# Reading a minibinder's interface with a DUF4440 protein

The target is a DUF4440 domain-containing protein from Actinomycetes, shown here as what may be a single domain. Its binding site is a face of beta strands edged by loops, and a 68-residue minibinder lays two helices across it. Every structure and binding verdict here comes from prediction, and none from experiment.

Target sequence: MSDPADIEQLNTLNTAFIEACRLGSWPGLRKLLSDWFRYVDGTTGQMWDMAEYIADLEAHPDPTLRIDQVIIHMAGDTAGVTARTSNRSGTHNRYLDVYAREPSGWRCVQACVWPTQA

Starting binder: MKLDELFEEIMEEQEEMIDEYIENVKKDPDNPLSEEELEEVRKRTLKRLYEQLEEVKKRIEERKKEKK

A model of the two together, with the target as the first chain:
Amino acid sequence: MSDPADIEQLNTLNTAFIEACRLGSWPGLRKLLSDWFRYVDGTTGQMWDMAEYIADLEAHPDPTLRIDQVIIHMAGDTAGVTARTSNRSGTHNRYLDVYAREPSGWRCVQACVWPTQA
Amino acid sequence: MKLDELFEEIMEEQEEMIDEYIENVKKDPDNPLSEEELEEVRKRTLKRLYEQLEEVKKRIEERKKEKK
């Protein structure tokens, strides 16, 4: 059964994650990611650890990034968060992020992004 | 819902997303990849996503044992 407080927290974390992507820097970004976080590029299957992902994020800020159609599905201490992104350059993606509840709080353990059409 | 059901839904959605991407790439005249190469990308991507979800499951199970 989904806890409304957990849904609200996951929405807040998802928003903070997107803001970090916009800025290419976020003071709390490392607190959002699990120590065993992996990013998977949906188009190649290339896998990055947290340090590689943060370095790429910091090198490519996307200040016009927008999200919509956020959907959260939960099973106890695990959740999937999916949404669509777009920017003014015409880039459109879908993503699915997996969060798990750790002793320190909810942490993203997997992110994956696929290009899509408008 | 149960964790196994959540992971099944996640994998189904990820499969839909990569299938949509591959179909769009096949229509792109500038696409350098063969259908075989695209299928290898699909298999590799889904395998890596699945393996990470299995790791999530293992860590959840370990945490439950520690709570005893």

The strands offer nonpolar side chains such as Val40, Leu96, Val98 and Trp114, alongside polar Thr78, Arg94 and Gln110. The loops add Trp36, Thr43 and Thr44. All swaps are in the binder, and each variant is built on and compared with the running best, initially the starting design.

## 1. What happens with Lys2 to Arg and Leu53 to Val?

Predicted stability hardly moves, so the starting design stays. Position 2, ahead of the first helix, only grazes target Ala75 with either positive side chain. In the second helix, Leu53 rests on target Val98, while the shorter Val has no lasting contact. That touch appears dispensable here.

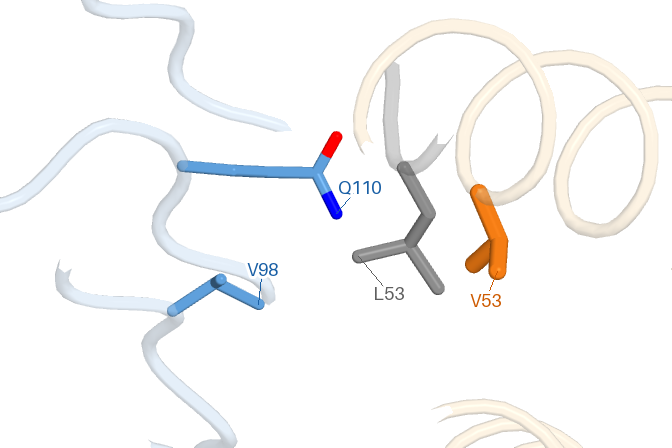
Leu53 to Val near target Val98 and Gln110, with the old side chain gray, the new one orange and target residues blue. Each close-up shows one of several predicted models, with close polar atoms joined by dashes; the description keeps to bonds found in a majority of the models.

## 2. How does the first helix take Met17 to Arg and Ile18 to Ala?

The pair is predicted to stabilize the complex and becomes the running best. Arg17 keeps methionine's contacts with target Arg94 and Trp114, though it brings two positive charges close together. Ala18 still touches Trp114, and binder Gln14 now hydrogen-bonds to that ring and reaches target Leu96 and Cys112. Less bulk at 18 may let the helix settle, but neither swap is tested alone.

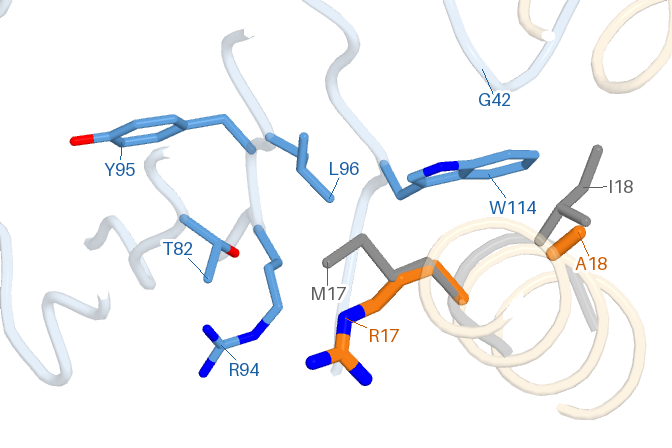
Met17 to Arg and Ile18 to Ala, with target residues including Arg94, Leu96 and Trp114.

## 3. What follows from Arg44 to Phe and Leu53 to Ile?

This variant is predicted to destabilize the complex and is dropped. Binder Arg44 hydrogen-bonds to the backbone of target Thr44, whereas Phe has no side-chain donor and merely brushes target Thr43. Ile53 meets target Leu96 instead of Val98, and the whole binder shifts. Either swap could be responsible.

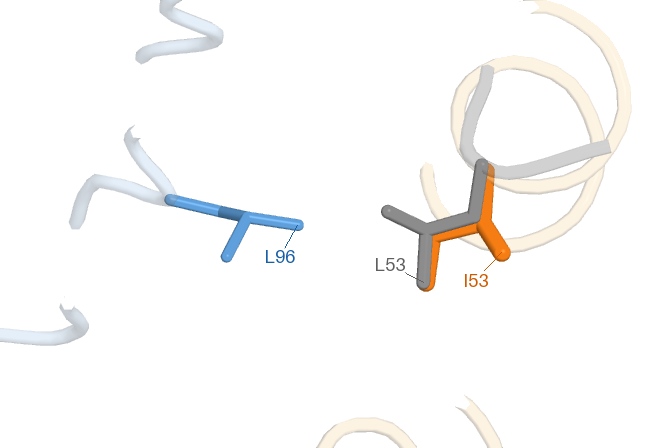
Leu53 to Ile beside target Leu96, with the old binder laid onto the new pose.

## 4. What do Asn24 to Ser and Arg59 to Phe do?

Together they are predicted to destabilize the complex severely, and neither is kept. Ser24 retains little of asparagine's contact with target Gln117. Arg59 lies against target Trp36, and Phe adds target Arg38 and Val109, but binder Gln52 loses a hydrogen bond to target Gln110. The ring may disturb that polar neighborhood, though the contacts hardly explain so large a drop.

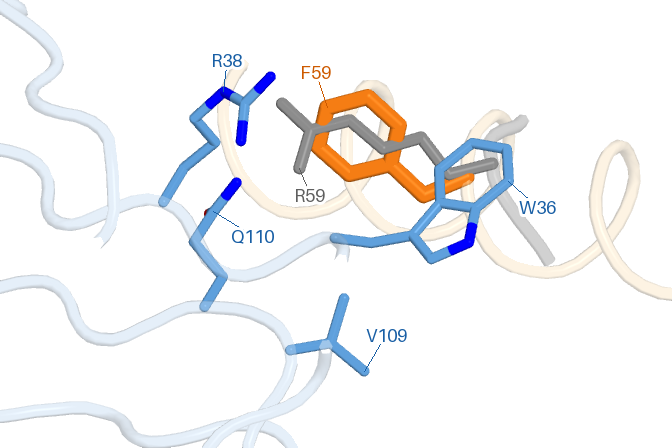
Arg59 to Phe among target Trp36, Arg38, Val109 and Gln110, with the old binder laid onto the new pose.

## 5. How do Ala18 to Met and Leu53 to Ile fare?

The model predicts a destabilized complex, so the running best stands. Ala18 sits against target Trp114, but the longer Met only skims it and target Gly42. Binder Gln14 and Tyr21 also lose interactions with that tryptophan, which suggests crowding. Ile53, branched close to its backbone, loosens the contact with target Val98 and may share the blame.

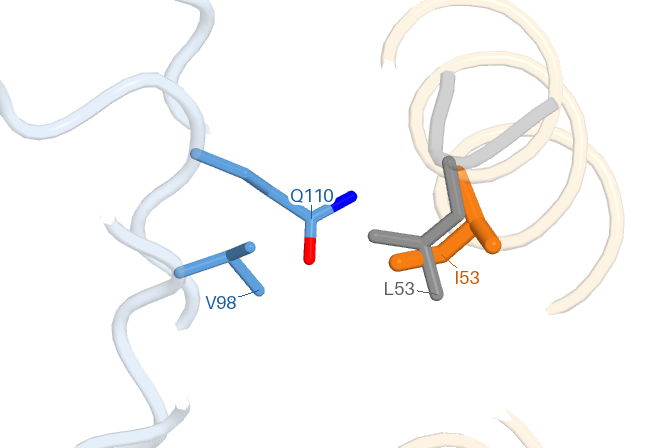
Leu53 to Ile near target Val98 and Gln110.

## 6. What about Leu3 to Ile and Phe7 to His?

Predicted stability is essentially unchanged, and the swaps are left behind. Both positions, early in the first helix, meet target Thr78. Ile3 preserves that contact, while the more polar His7 makes it only faintly. This end of the helix seems to tolerate some variation.

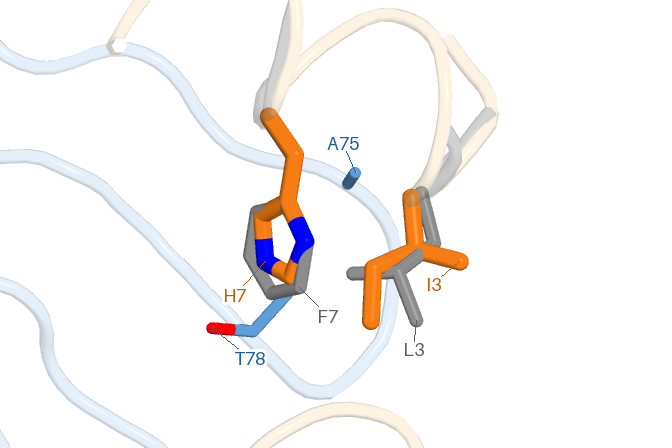
Leu3 to Ile and Phe7 to His beside target Ala75 and Thr78.

## 7. Where do Arg17 to His and Glu20 to Ser lead?

They leave the complex about as stable in the prediction and are not adopted. His17 touches target Arg94 and Trp114 as Arg does, without the close pairing of like charges. Neither Glu nor Ser at 20 holds a steady contact. That charge pairing may therefore cost little.

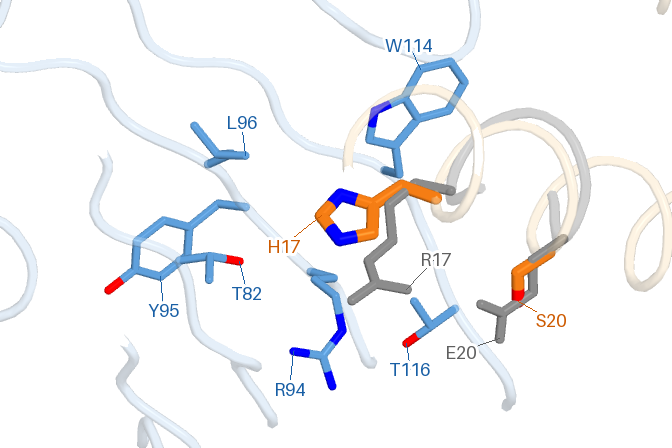
Arg17 to His and Glu20 to Ser, with target residues including Arg94, Trp114 and Thr116.

## 8. What comes of Gln14 to Ala and Gln52 to His?

A stabilized complex is predicted, and this variant takes over as the running best. Ala14 gives up glutamine's hydrogen bond to target Trp114 and its contacts with Leu96 and Cys112, and lies directly against the tryptophan. In the second helix, His52 keeps hydrogen bonds to target Gln110 and the Trp36 backbone, loses the one to Val109, and now leans on Trp36 as well as Arg38.

A methyl group suits a flat aromatic surface, and histidine combines a ring with hydrogen bonding. Closer fit may thus outweigh the lost bonds, although the credit cannot be divided.

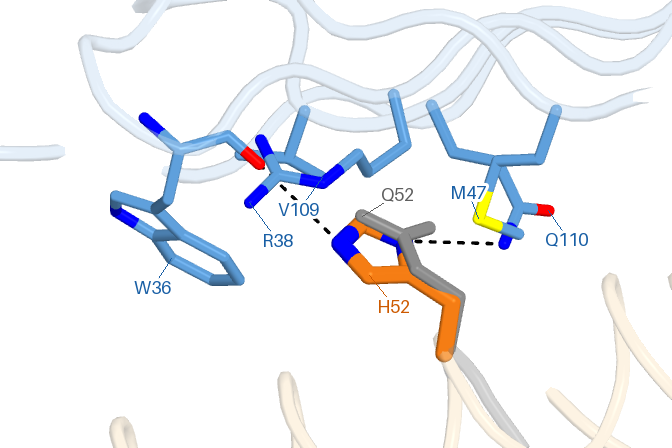
Gln52 to His among target Trp36, Arg38, Val109 and Gln110.

## 9. What is the effect of Ile10 to Tyr and Arg44 to Lys?

The computed stability stays level, so neither swap carries forward. Ile10 covers target Leu96 and Val98. Tyr does too, adding contact with Asp97 and a hydrogen bond to the Leu96 backbone, while binder Leu53 loses Val98. Lys44 stays beside target Gly45 but lacks arginine's bond to the Thr44 backbone. Gains and losses may cancel.

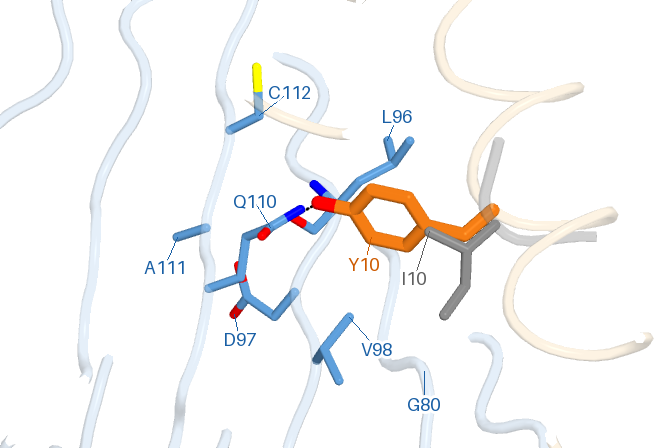
Ile10 to Tyr over target Leu96, Asp97 and Val98.

## 10. What if Ile10 to Tyr comes with Leu33 to Lys?

No real change in stability is predicted, and the running best holds. Tyr10 hydrogen-bonds to target Gln110 and the Leu96 backbone. In the binder's connecting loop, Lys33 bonds to the backbone of target Thr43, where Leu had no regular partner. However, binder Leu49 loses its interactions with target Trp114 and, through its backbone, Gln110, which may offset the new bonds.

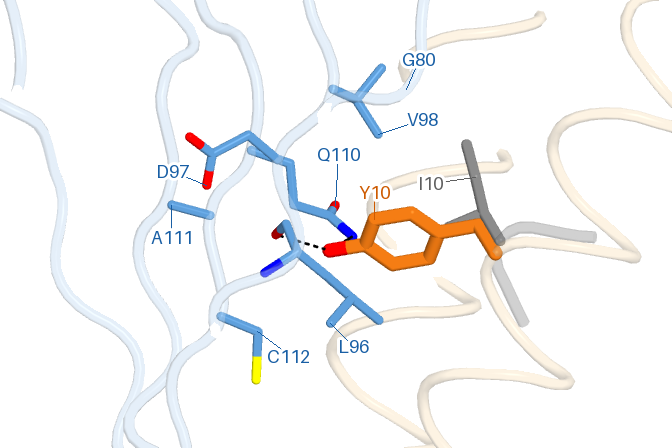
Ile10 to Tyr with target Leu96, Val98 and Gln110.

## 11. And if Ile10 to Tyr comes with Thr45 to Ala?

This combination is predicted to destabilize the complex and is discarded. Tyr10 again bonds to the backbone of target Leu96. Binder Thr45, in the second helix, touches target Val40 and Trp114, whereas the smaller Ala meets only target Thr44. Binder Tyr21 and Val41 lose contacts nearby, so the pair may loosen this side of the interface.

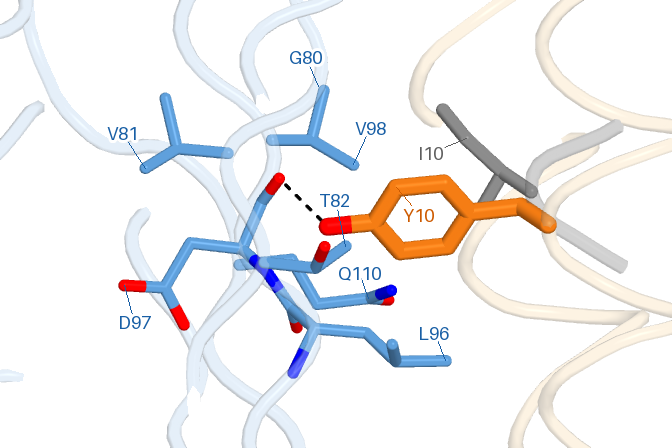
Ile10 to Tyr near target Thr82, Leu96 and Val98.

## 12. How does the complex respond to Leu6 to Val and Glu20 to Gln?

The prediction is destabilization, so both swaps are set aside. Leu6 spans target His73, Ala75, Thr78 and Ala79, but the shorter Val reaches only Ala75 and Thr78. Gln20 gives up a faint touch on target Thr116. Since position 20 contributes so little contact, lost coverage at 6 is the likelier cause.

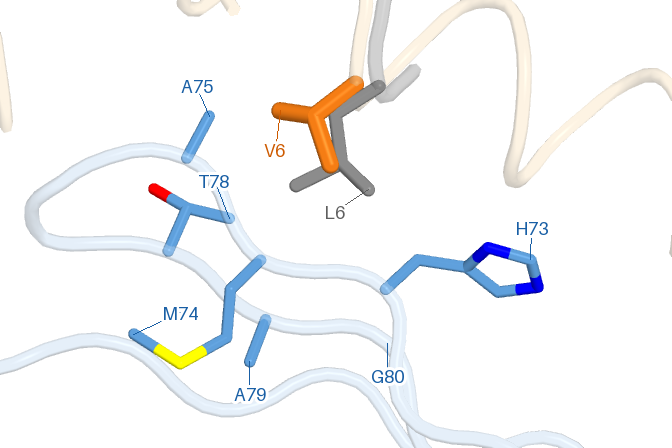
Leu6 to Val against target His73, Ala75, Thr78 and Ala79.

## 13. What changes with Val41 to Ile and Ile60 to Val?

Very little changes in predicted stability, and the running best remains. Near the start of the second helix, Ile41 meets target Thr43 and Thr44 just as Val does. Near its end, Val60 keeps only a trace of isoleucine's contact with target Thr78. Both outlying positions seem forgiving of small size changes.

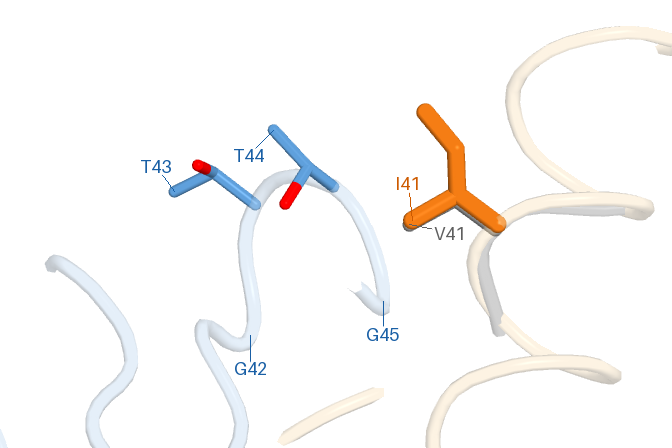
Val41 to Ile beside target Thr43 and Thr44.

## 14. What results from Tyr21 to Gly and Leu49 to Phe?

These swaps are predicted to destabilize the complex and go no further. Tyr21 covers target Thr43, Trp114 and Pro115, while Gly, which has no side chain and favors helices poorly, scarcely meets Pro115. Phe49 keeps target Gln110 and Cys112 but trades leucine's contacts with Val40 and Trp114 for Leu96. Both swaps uncover the tryptophan, a plausible reason for the loss.

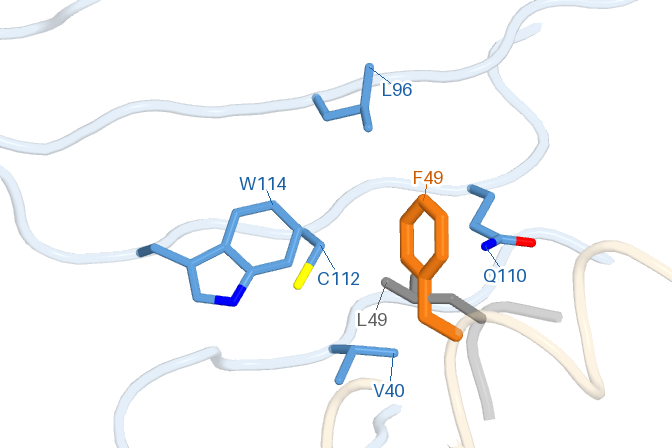
Leu49 to Phe among target Val40, Leu96, Gln110, Cys112 and Trp114.

## 15. How do Arg17 to Met and Glu20 to Asp play out?

The complex is predicted to be about equally stable, so Arg17 and Glu20 stay. Met17 removes the like-charge pairing with target Arg94 and adds contact with Thr82, Tyr95 and Leu96. Asp20 hydrogen-bonds to target Thr116, which Glu only brushes. The contacts do not explain the absence of a gain, but the result hints that Ala18 matters more than Arg17 in variant 2.

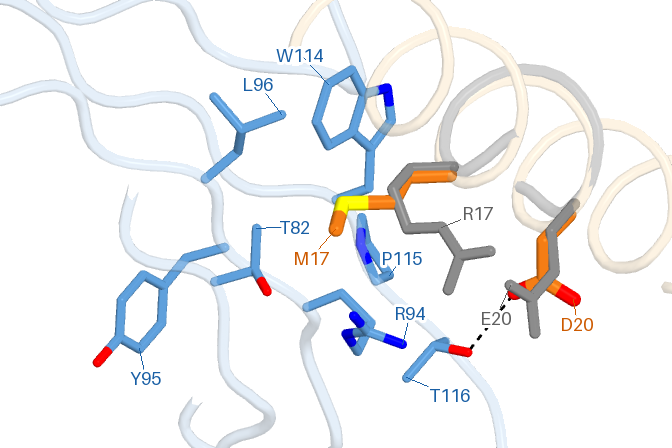
Arg17 to Met and Glu20 to Asp, with target residues including Arg94, Leu96, Trp114 and Thr116.

## 16. What do Lys2 to Thr and Ile10 to Tyr bring?

They neither stabilize nor destabilize the predicted complex appreciably, and are not retained. Thr2, like Lys, only grazes target Ala75. Tyr10 bonds to the target Leu96 backbone and touches Asp97, while binder Leu53 again loses target Val98. The larger ring seems to redistribute contact without improving the fit.

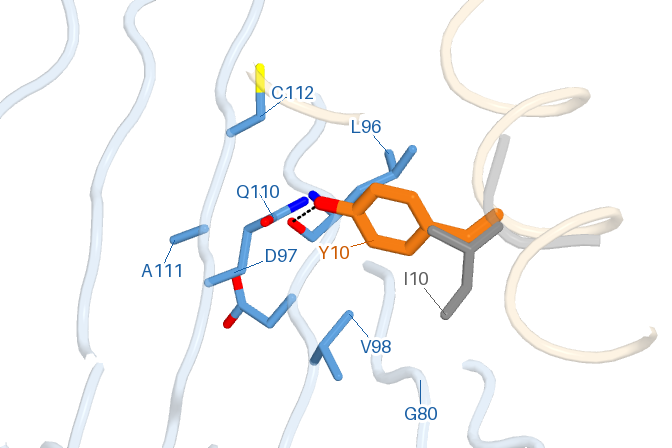
Ile10 to Tyr beside target Leu96, Asp97 and Val98.

## 17. What happens with Arg17 to Met and Thr45 to Ala?

Predicted stability holds steady, and the running best is unchanged. Met17 adds target Tyr95 and Leu96, and with binder Arg17 gone, binder Glu20 forms a salt bridge with target Arg94. Ala45 loses target Val40 but this time keeps Trp114. Alanine's effect at 45 therefore seems to depend on its partner swap, so it cannot simply be blamed for variant 11.

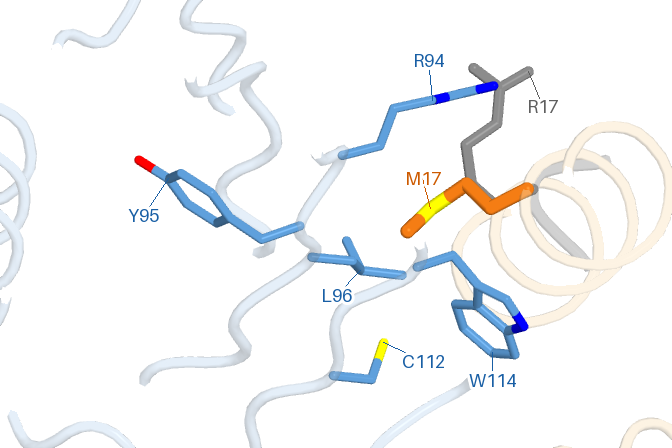
Arg17 to Met among target Arg94, Tyr95, Leu96 and Trp114.

## What the target wants from a binder

The best design overall is variant 8, which carries Gln14 to Ala, Met17 to Arg, Ile18 to Ala and Gln52 to His. It is predicted to form a more stable complex than the starting design, with a confidently modelled interface.

Final binder: MKLDELFEEIMEEAEERADEYIENVKKDPDNPLSEEELEEVRKRTLKRLYEHLEEVKKRIEERKKEKK

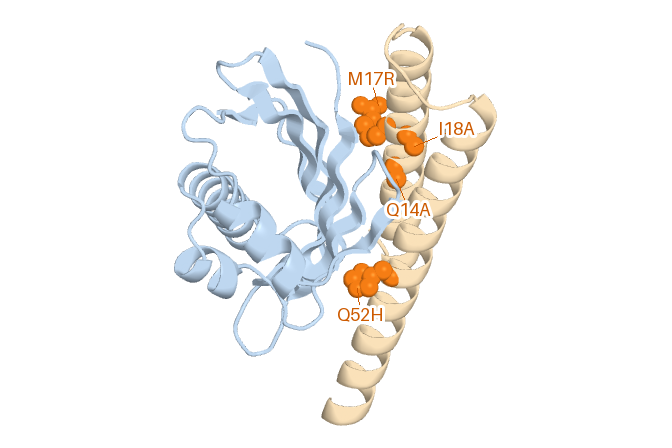
The whole final complex, with the target pale blue, the binder pale orange and the side chains that differ from the start as orange spheres.

The predictions favor close nonpolar cover around target Trp114, with small side chains at binder positions 14 and 18, Tyr at 21 and Leu at 49. Along the strands, they favor Leu6 reaching target His73 and Ala79, and Ile10 over Leu96 and Val98, where Tyr offers no advantage. Near the loops, they favor side chains that can hydrogen-bond: His52 by target Trp36 and Gln110, and Arg44, or possibly Lys, by target Gly45. Position 17 accepts Arg, His or Met, and positions 2 and 20 appear permissive.

Because the swaps come in pairs, the warnings apply to combinations. The predictions disfavor Ser24 with Phe59 most strongly, and also Ile53 with Phe44 or Met18, Tyr10 with Ala45, Val6 with Gln20, and Gly21 with Phe49. Extra hydrogen bonds do not reliably help, and the predictions lean toward side chains sized to fit the surface beneath them.